Substitutions in a nanobody modelled against NrdH

The starting design is a 125-residue nanobody (VHH) that sits with its CDR2, CDR3 and part of its framework against the glutaredoxin-like protein NrdH from Eubacteriales. All structures and binding effects here are computed, and experiments might show something different.

Target: MEKVIVYTSNSCTYCTAVKNYLKQNDVEFEERNVSKPEYRKELINLGFMSVPVLKIGDEVIKGFDINAINNSLGL

Starting design: QVQLVESGGGSVQAGGSLRLSCAASGSTFSIKGGGWFRQAPGKEREGVAALLAFDGLTYYADSVKGRFTVSLDNAKNTVYLQMNSLKPEDTALYYCAALLLPRSLSDVSGGKMYWGQGTQVTVSA

Predicted complex (target, then binder):
Amino acid sequence: MEKVIVYTSNSCTYCTAVKNYLKQNDVEFEERNVSKPEYRKELINLGFMSVPVLKIGDEVIKGFDINAINNSLGL
Amino acid sequence: QVQLVESGGGSVQAGGSLRLSCAASGSTFSIKGGGWFRQAPGKEREGVAALLAFDGLTYYADSVKGRFTVSLDNAKNTVYLQMNSLKPEDTALYYCAALLLPRSLSDVSGGKMYWGQGTQVTVSA
């Protein structure tokens, strides 16, 4: 399975929704909260200024896009 | 239709200053987060400075900290980059990027990223 990274922030309802969806589908993921400067740099250099953002292997998905997530993960 | 319009680029000698502006056209969208990227010939595009759409967070590349300041004017719907103490290595095509949200919405998850066409900054020794 591709490595899954979820970029989050402290006050992010859709981030919680994404994490719950991944857990319900038994998908392991690494959470990177952008309150930490190193993860903030990663988010910016991916071209985004909001969360959630998922990185699945080389693919980047903005927001809780179920269709894109399913396609990327083979769900 | 919404467009990001960049201005303020140009040529300057090392040690000089420039202020880049990036305005969102139209009255139906607001900038919720915005920033600047740059790309020099033969290099990958890099994030320079940004205001994130949440938590009051900012980003500055290590190479520009203390010299560049990003700001947002909500009334003018414009993102600025104040560039001081410019160096020849700051020479690049500078792109504005912004998260635009319809004024009818409050949740930034409904916003889209828009990109400007770029403005050239050239710093001579």
């Amino acid at each position: 399975m591709e490595k899954v990274i979820v970029y989050t922030s402290n006050s992010c309802t859709y981030c919680t929704a994404v994490k719950n969806y991944l857990k319900q589908n038994d998908v392991e993921f690494e959470e990177r909260n952008v309150s930490k400067p190193e993860y903030r740099k990663e988010l910016i250099n991916l071209g985004f200024m909001s969360v959630p953002v998922l990185k699945i292997g080389d693919e980047v998905i903005k927001g809780f896009d179920i269709n894109a997530i399913n396609n990327s993960l083979g769900l | 239709q919404v467009q990001l319009v960049e201005s303020g680029g140009g040529s300057v000698q090392a040690g000089g200053s420039l202020r880049l502006s990036c305005a969102a056209s139209g009255s139906t969208f607001s900038i919720k987060g915005g920033g600047w990227f740059r790309q020099a010939p033969g290099k990958e595009r890099e994030g320079v400075a940004a205001l994130l759409a949440f938590d009051g967070l900012t980003y500055y590349a290590d190479s520009v900290k203390g010299r560049f300041t990003v700001s947002l004017d909500n009334a003018k719907n414009t993102v600025y980059l104040q560039m001081n103490s410019l160096k020849p290595e700051d020479t690049a095509l500078y792109y504005c990027a912004a998260l635009l949200l319809p004024r009818s919405l409050s949740d930034v998850s409904g916003g889209k990223m828009y990109w400007g066409q770029g403005t050239q900054v050239t710093v001579s020794a």

Numbering is sequential along each chain rather than by an antibody scheme. Binder Ala50, Leu52 and Tyr59 surround Ile44 on a target helix, while framework Phe37 reaches both Ile44 and Met49 in the following target loop. CDR3 meets target Tyr14, Met49 and Lys62. Substitutions are always in the binder, and each candidate is built from and compared with the template, the best design so far.

(1) Tyr59→Pro replaces a CDR2 ring that lies against target Lys41 and Ile44. Predicted binding is far weaker, and no reliable pose emerges. Proline probably cannot cover the helix as the ring does, and it may also distort the binder's strand.

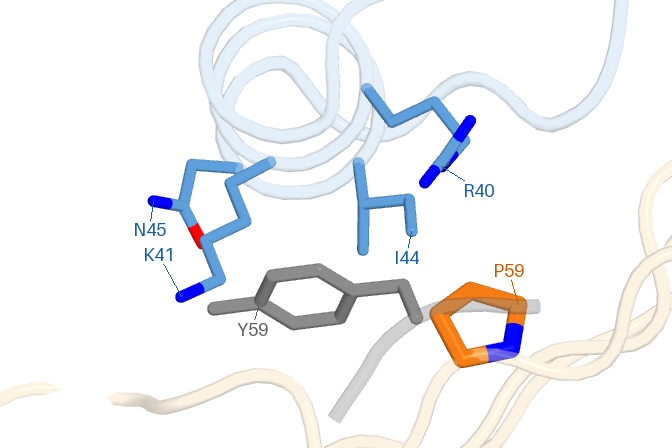
Tyr59→Pro near target Lys41 and Ile44, with the old side chain gray, the new one orange and target residues blue. The close-ups each come from a single predicted structure, whose polar contacts are dashed; the description keeps to bonds found in a majority of the models.

(2) In Gly35→Ile/Thr58→Gln/Met113→Phe, the original Gly35 grazes target Met49, Met113 rests on it, and the Thr58 backbone hydrogen-bonds to target Arg40. The set is predicted to impair binding. Gln58 keeps the backbone bond, and Ile35 and Phe113 both contact target Phe48 and Met49. Binder Phe37, however, loses Ile44 and Met49, suggesting that the added bulk displaces existing packing.

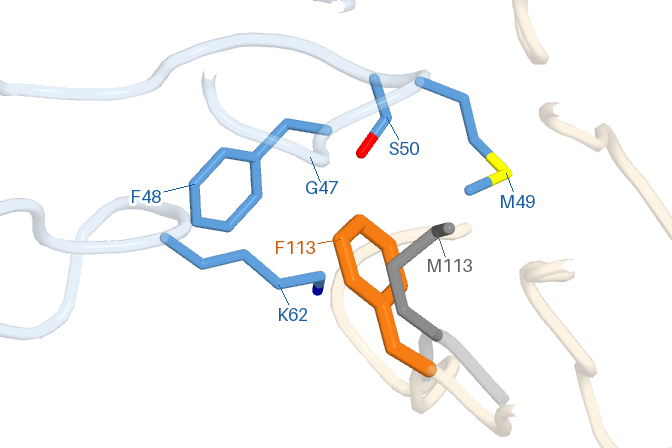
Met113→Phe beside target Phe48, Met49 and Lys62.

(3) Gly35→Val/Ser109→Lys/Met113→His changes the same two neighbours of target Met49, plus a serine touching target Tyr14. Predicted affinity falls. Val35 reaches target Ile44 and Met49, Lys109 hydrogen-bonds to Tyr14, and His113 bonds to the Met49 backbone. Binder Phe37 again loses Met49, so crowding may outweigh the new bonds.

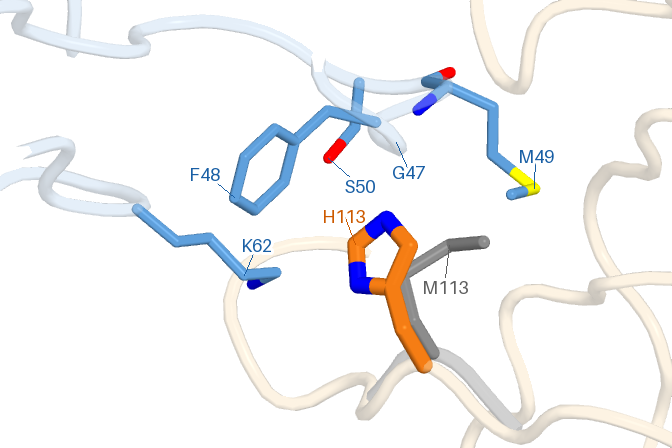
Met113→His beside target Phe48, Met49 and Lys62.

(4) Phe54→Asp/Thr58→Tyr/Tyr59→Leu alters the CDR2 contacts with target Arg40, Lys41 and Ile44, and replaces the Phe54 ring lying on target Ser9, Val34, Ser50 and Val51. The candidate is far inferior by the score and cannot be placed with confidence. Losing both original rings is a plausible cause, though the effects cannot be separated.

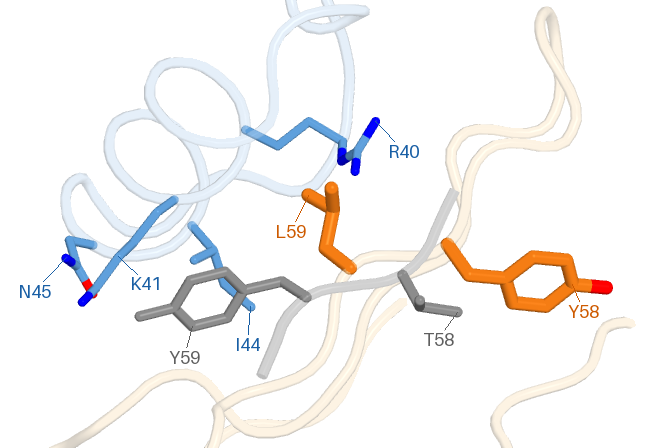
Tyr59→Leu and Thr58→Tyr near target Arg40, Lys41 and Ile44.

(5) Leu52→Phe enlarges a side chain that sits against target Arg40 and Ile44. Predicted binding is weaker. The ring keeps both partners and adds target Leu43 and Met49, while binder Asp107 gains a hydrogen bond to Tyr14. These contacts do not explain the decline, although the site may fit leucine's shape better.

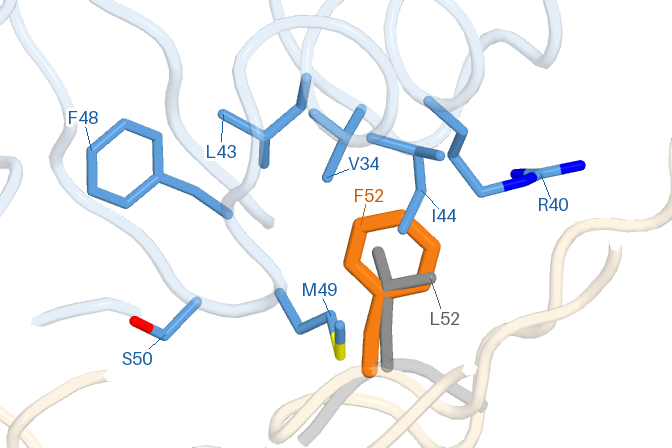
Leu52→Phe among target Arg40, Leu43, Ile44 and Met49.

(6) Gly35→Glu/Leu52→Ile/Tyr59→Leu affects the glycine near target Met49 and two residues covering target Ile44. Predicted affinity falls steeply, leaving no dependable pose. Burying a carboxylate could be costly, and the result also fits a need for Tyr59, since every candidate lacking it loses its pose.

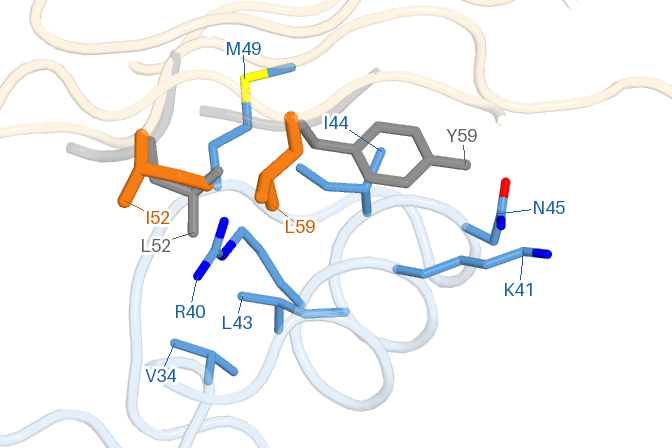
Leu52→Ile and Tyr59→Leu, overlaid on the template's pose near target Arg40, Lys41 and Ile44.

(7) Leu99→Asp/Ser109→Gly/Gly110→Asn changes CDR3, where Leu99 only brushes target Ser50 and Lys62, Ser109 touches Tyr14, and Gly110 has no stable partner. The combination is predicted to improve binding and becomes the template. Asp99 hydrogen-bonds to Ser50 and forms a salt bridge with Lys62, Asn110 hydrogen-bonds to Tyr14, and Gly109 makes little contact. Matching polar groups to this polar edge probably helps, but no single substitution can be credited.

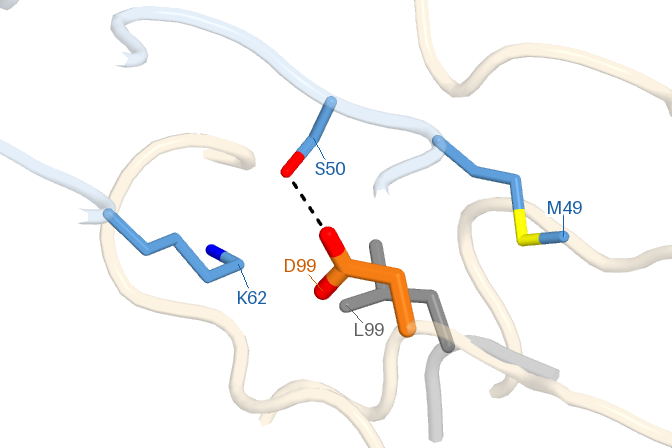
Leu99→Asp beside target Met49, Ser50 and Lys62.

(8) In Gly34→Asn/Leu52→Glu/Ala97→Thr, Gly34 initially skims target Met49, Ala97 packs against it, and Leu52 contacts target Val34, Arg40 and Ile44. Predicted binding is much weaker, with no trustworthy pose. All three bring polar groups to largely nonpolar surface, where shedding water is likely to be costly.

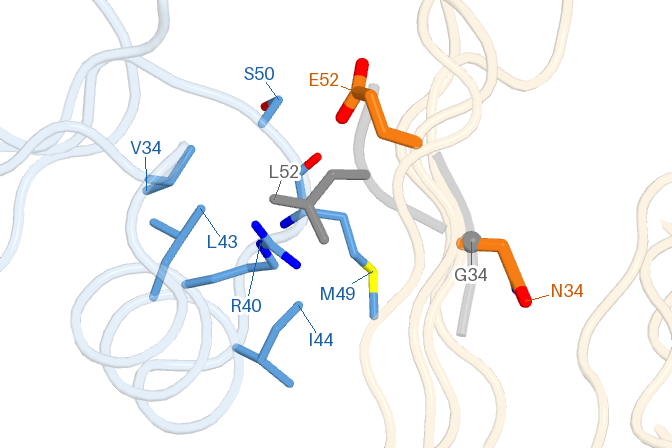
Leu52→Glu and Gly34→Asn, overlaid on the template's pose near target Arg40, Ile44 and Met49.

(9) Thr58→Lys/Ala97→Phe/Gly109→Tyr replaces the threonine bonded to target Arg40, the alanine on Met49 and a glycine loosely adjoining Tyr14. By the score, the candidate is inferior. Lys58 retains the backbone bond, Phe97 lies on target Gly47 and Met49, and Tyr109 meets target Cys12 and Tyr14. Binder Phe37 loses Ile44 and Met49, again suggesting crowding.

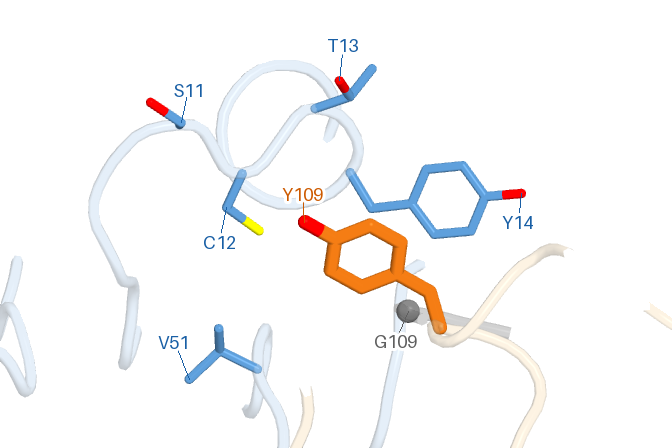
Gly109→Tyr beside target Cys12 and Tyr14.

(10) Leu52→Lys/Asp107→Gly/Gly109→Ala changes the leucine on target Val34, Arg40 and Ile44, the aspartate against Tyr14, and the nearby glycine. This is predicted to impair binding severely, and the pose becomes uncertain. Lysine would put positive charge beside Arg40 and nonpolar surface, although the CDR3 changes may contribute.

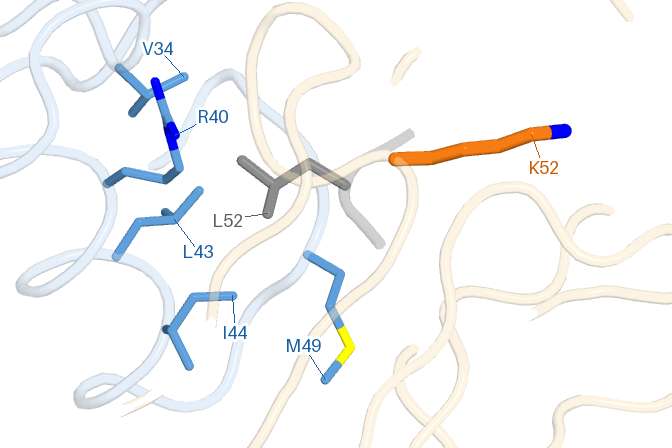
Leu52→Lys, overlaid on the template's pose near target Val34, Arg40 and Ile44.

(11) Phe54→Tyr/Asp99→Leu/Leu101→Val involves the ring on target Ser50 and Val51, the aspartate bonded to Ser50 and Lys62, and a leucine with no lasting contact. Predicted affinity drops. Tyr54 adds a hydrogen bond to the Val51 backbone and Val101 stays unengaged, while Leu99 only grazes the target. Loss of the aspartate's hydrogen bond and salt bridge is the likeliest reason.

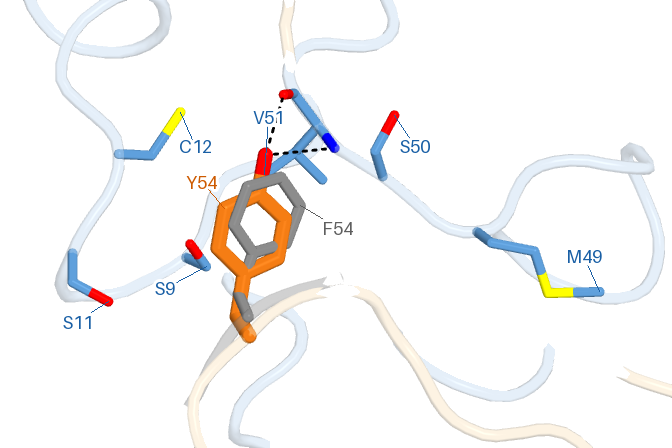
Phe54→Tyr near target Ser9, Ser50 and Val51.

(12) Asp55→Glu lengthens a CDR2 side chain that hydrogen-bonds to target Ser11 and the Asn10 backbone. Predicted binding is stronger, and the substitution is carried forward. Glu55 packs against target Ser9 and Val51 instead, perhaps because of its longer reach. Binder Lys32 now meets Ser50 but approaches the like-charged Lys62, Leu52 leaves Val34 and Ile44, and Ala53 loses its backbone bond to Met49. The contacts thus only partly account for the gain.

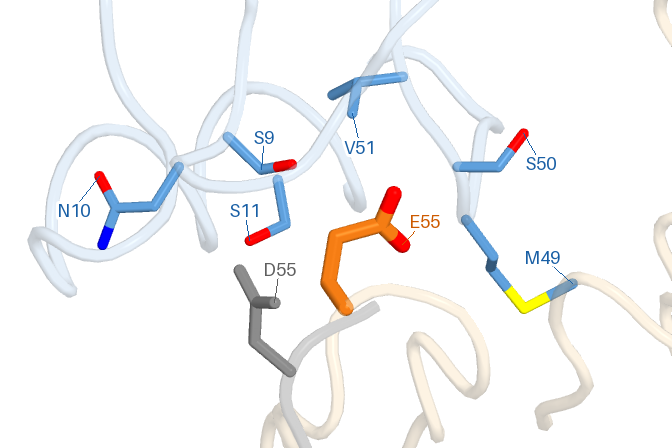
Asp55→Glu near target Ser9, Asn10, Ser11 and Val51.

(13) In Gly34→Ala/Ala53→Ile/Met113→Thr, Gly34 starts at the fringe of target Met49, Ala53 lacks a steady partner, and Met113 lies on target Phe48, Met49 and Lys62. Predicted affinity rises, and all three enter the template. Ala34 and Thr113 touch the target only lightly, and Ile53 has no stable contact. Binder Ala97 and Asp99 now pack on Met49, with Asp99 also bonding to its backbone. A smaller residue at 113 may let CDR3 settle closer, though its effect is not isolated.

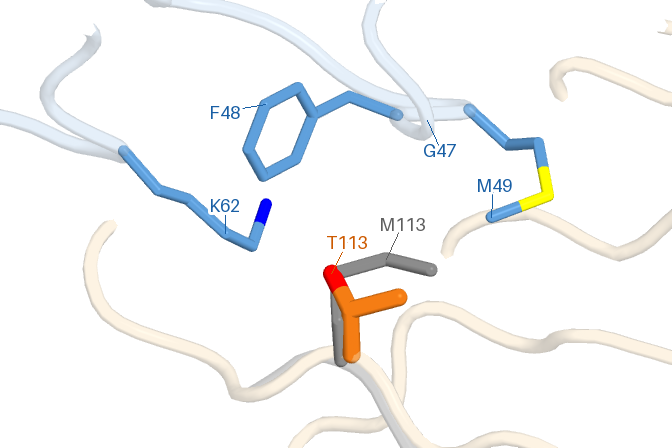
Met113→Thr beside target Gly47, Phe48, Met49 and Lys62.

(14) Gly33→Ala/Thr58→Tyr/Thr113→Ile replaces two residues that lightly touch the target's Met49 loop, along with the threonine bonded to Arg40. The result is inferior by the score. Tyr58 preserves the backbone bond, Ala33 contacts Met49, and Ile113 contacts target Phe48 and Lys62. Binder Asp99 loses its bond to Met49, Ala50 leaves Ile44 and Leu52 leaves Arg40, possibly because the larger residues shift the binder.

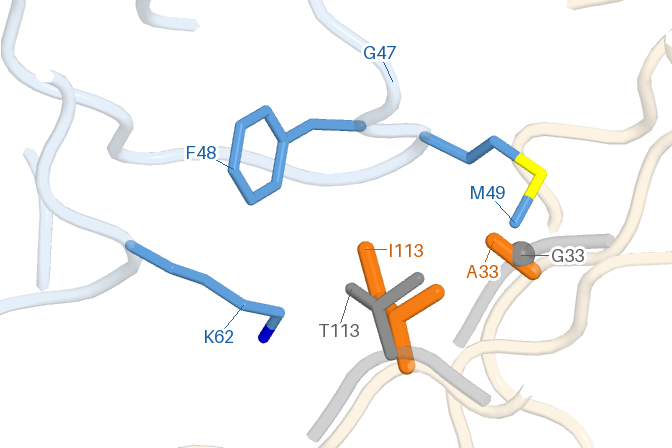
Thr113→Ile and Gly33→Ala near target Phe48, Met49 and Lys62.

(15) Leu52→Asp/Gly111→Asp/Thr113→Gly changes the leucine now on target Arg40 and Met49, and two CDR3 residues in faint contact with Lys62. Predicted binding weakens sharply. Neither aspartate forms a salt bridge with its basic neighbour, Gly113 is disengaged, and the bonds from binder Thr58 to Arg40 and Asn110 to target Phe64 disappear. Losing the leucine's packing probably matters, as all replacements tried there accompany a decline.

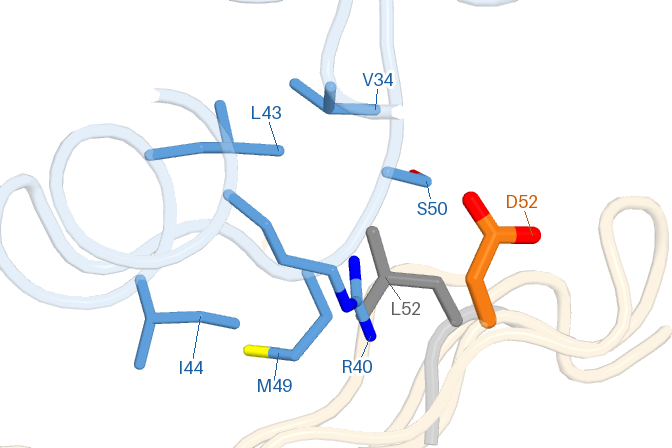
Leu52→Asp among target Arg40, Met49 and Ser50.

(16) Gly33→Pro/Leu57→Gly/Ala97→Gly alters the glycine bordering target Met49, the leucine on target Val34 and Arg40, and the alanine on Met49. A large fall in affinity is predicted. Pro33 packs against Met49, but Gly57 has no steady contact and Gly97 retains little. Binder Phe54 gains contacts, including Val34, which apparently cannot offset the lost packing and greater backbone flexibility.

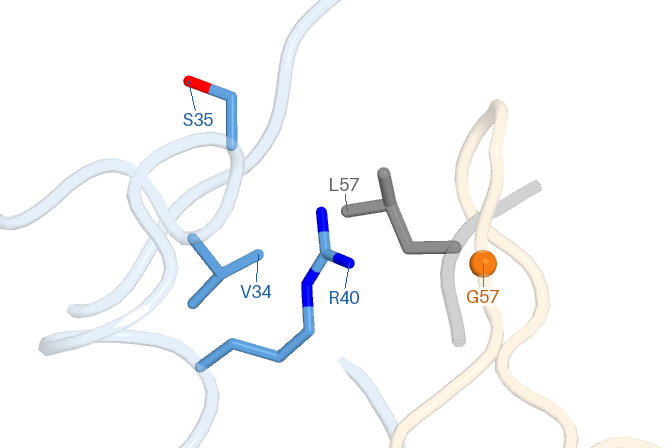
Leu57→Gly near target Val34, Ser35 and Arg40.

The best design overall is candidate 13, which has a confidently modelled interface and far stronger predicted binding than the start. It carries Gly34→Ala/Ala53→Ile/Asp55→Glu/Leu99→Asp/Ser109→Gly/Gly110→Asn/Met113→Thr.

Final design: QVQLVESGGGSVQAGGSLRLSCAASGSTFSIKGAGWFRQAPGKEREGVAALLIFEGLTYYADSVKGRFTVSLDNAKNTVYLQMNSLKPEDTALYYCAADLLPRSLSDVGNGKTYWGQGTQVTVSA

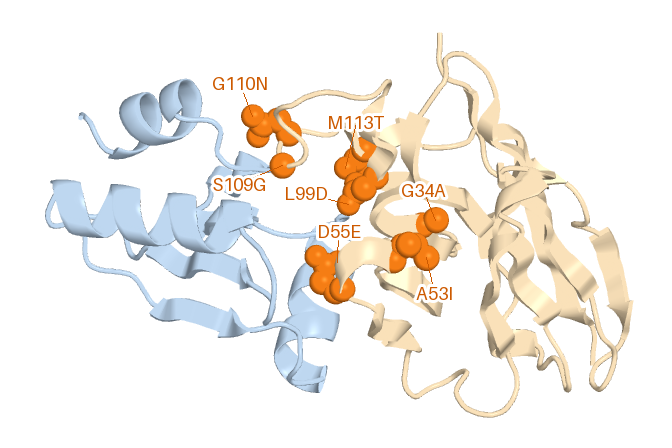
The whole final complex, with the target pale blue, the binder pale orange and side chains that differ from the start as orange spheres.

For this target, the predictions favor nonpolar cover over the surface around Arg40, Ile44 and Met49. The binder supplies it through aromatic Phe37 and Tyr59, leucines at 52 and 57, and small alanines at 50 and 97. Position 58 bonds to Arg40 through its backbone, and no candidate with a larger side chain there improves on threonine. At the edges, the models prefer Glu55 against target Ser9 and Val51, and Asp99 paired with target Ser50 and Lys62. Binder Val108 and Asn110 add hydrogen bonds to target Tyr14 and the Phe64 backbone.

The predictions argue against replacing Tyr59, putting charge or a ring at 52, stripping 57 and 97 to glycine, or adding bulk at 35, 97 and 113 around target Met49. Most of these inferences rest on combined substitutions. Extra contacts alone are a poor guide, since they often come at the expense of packing already in place.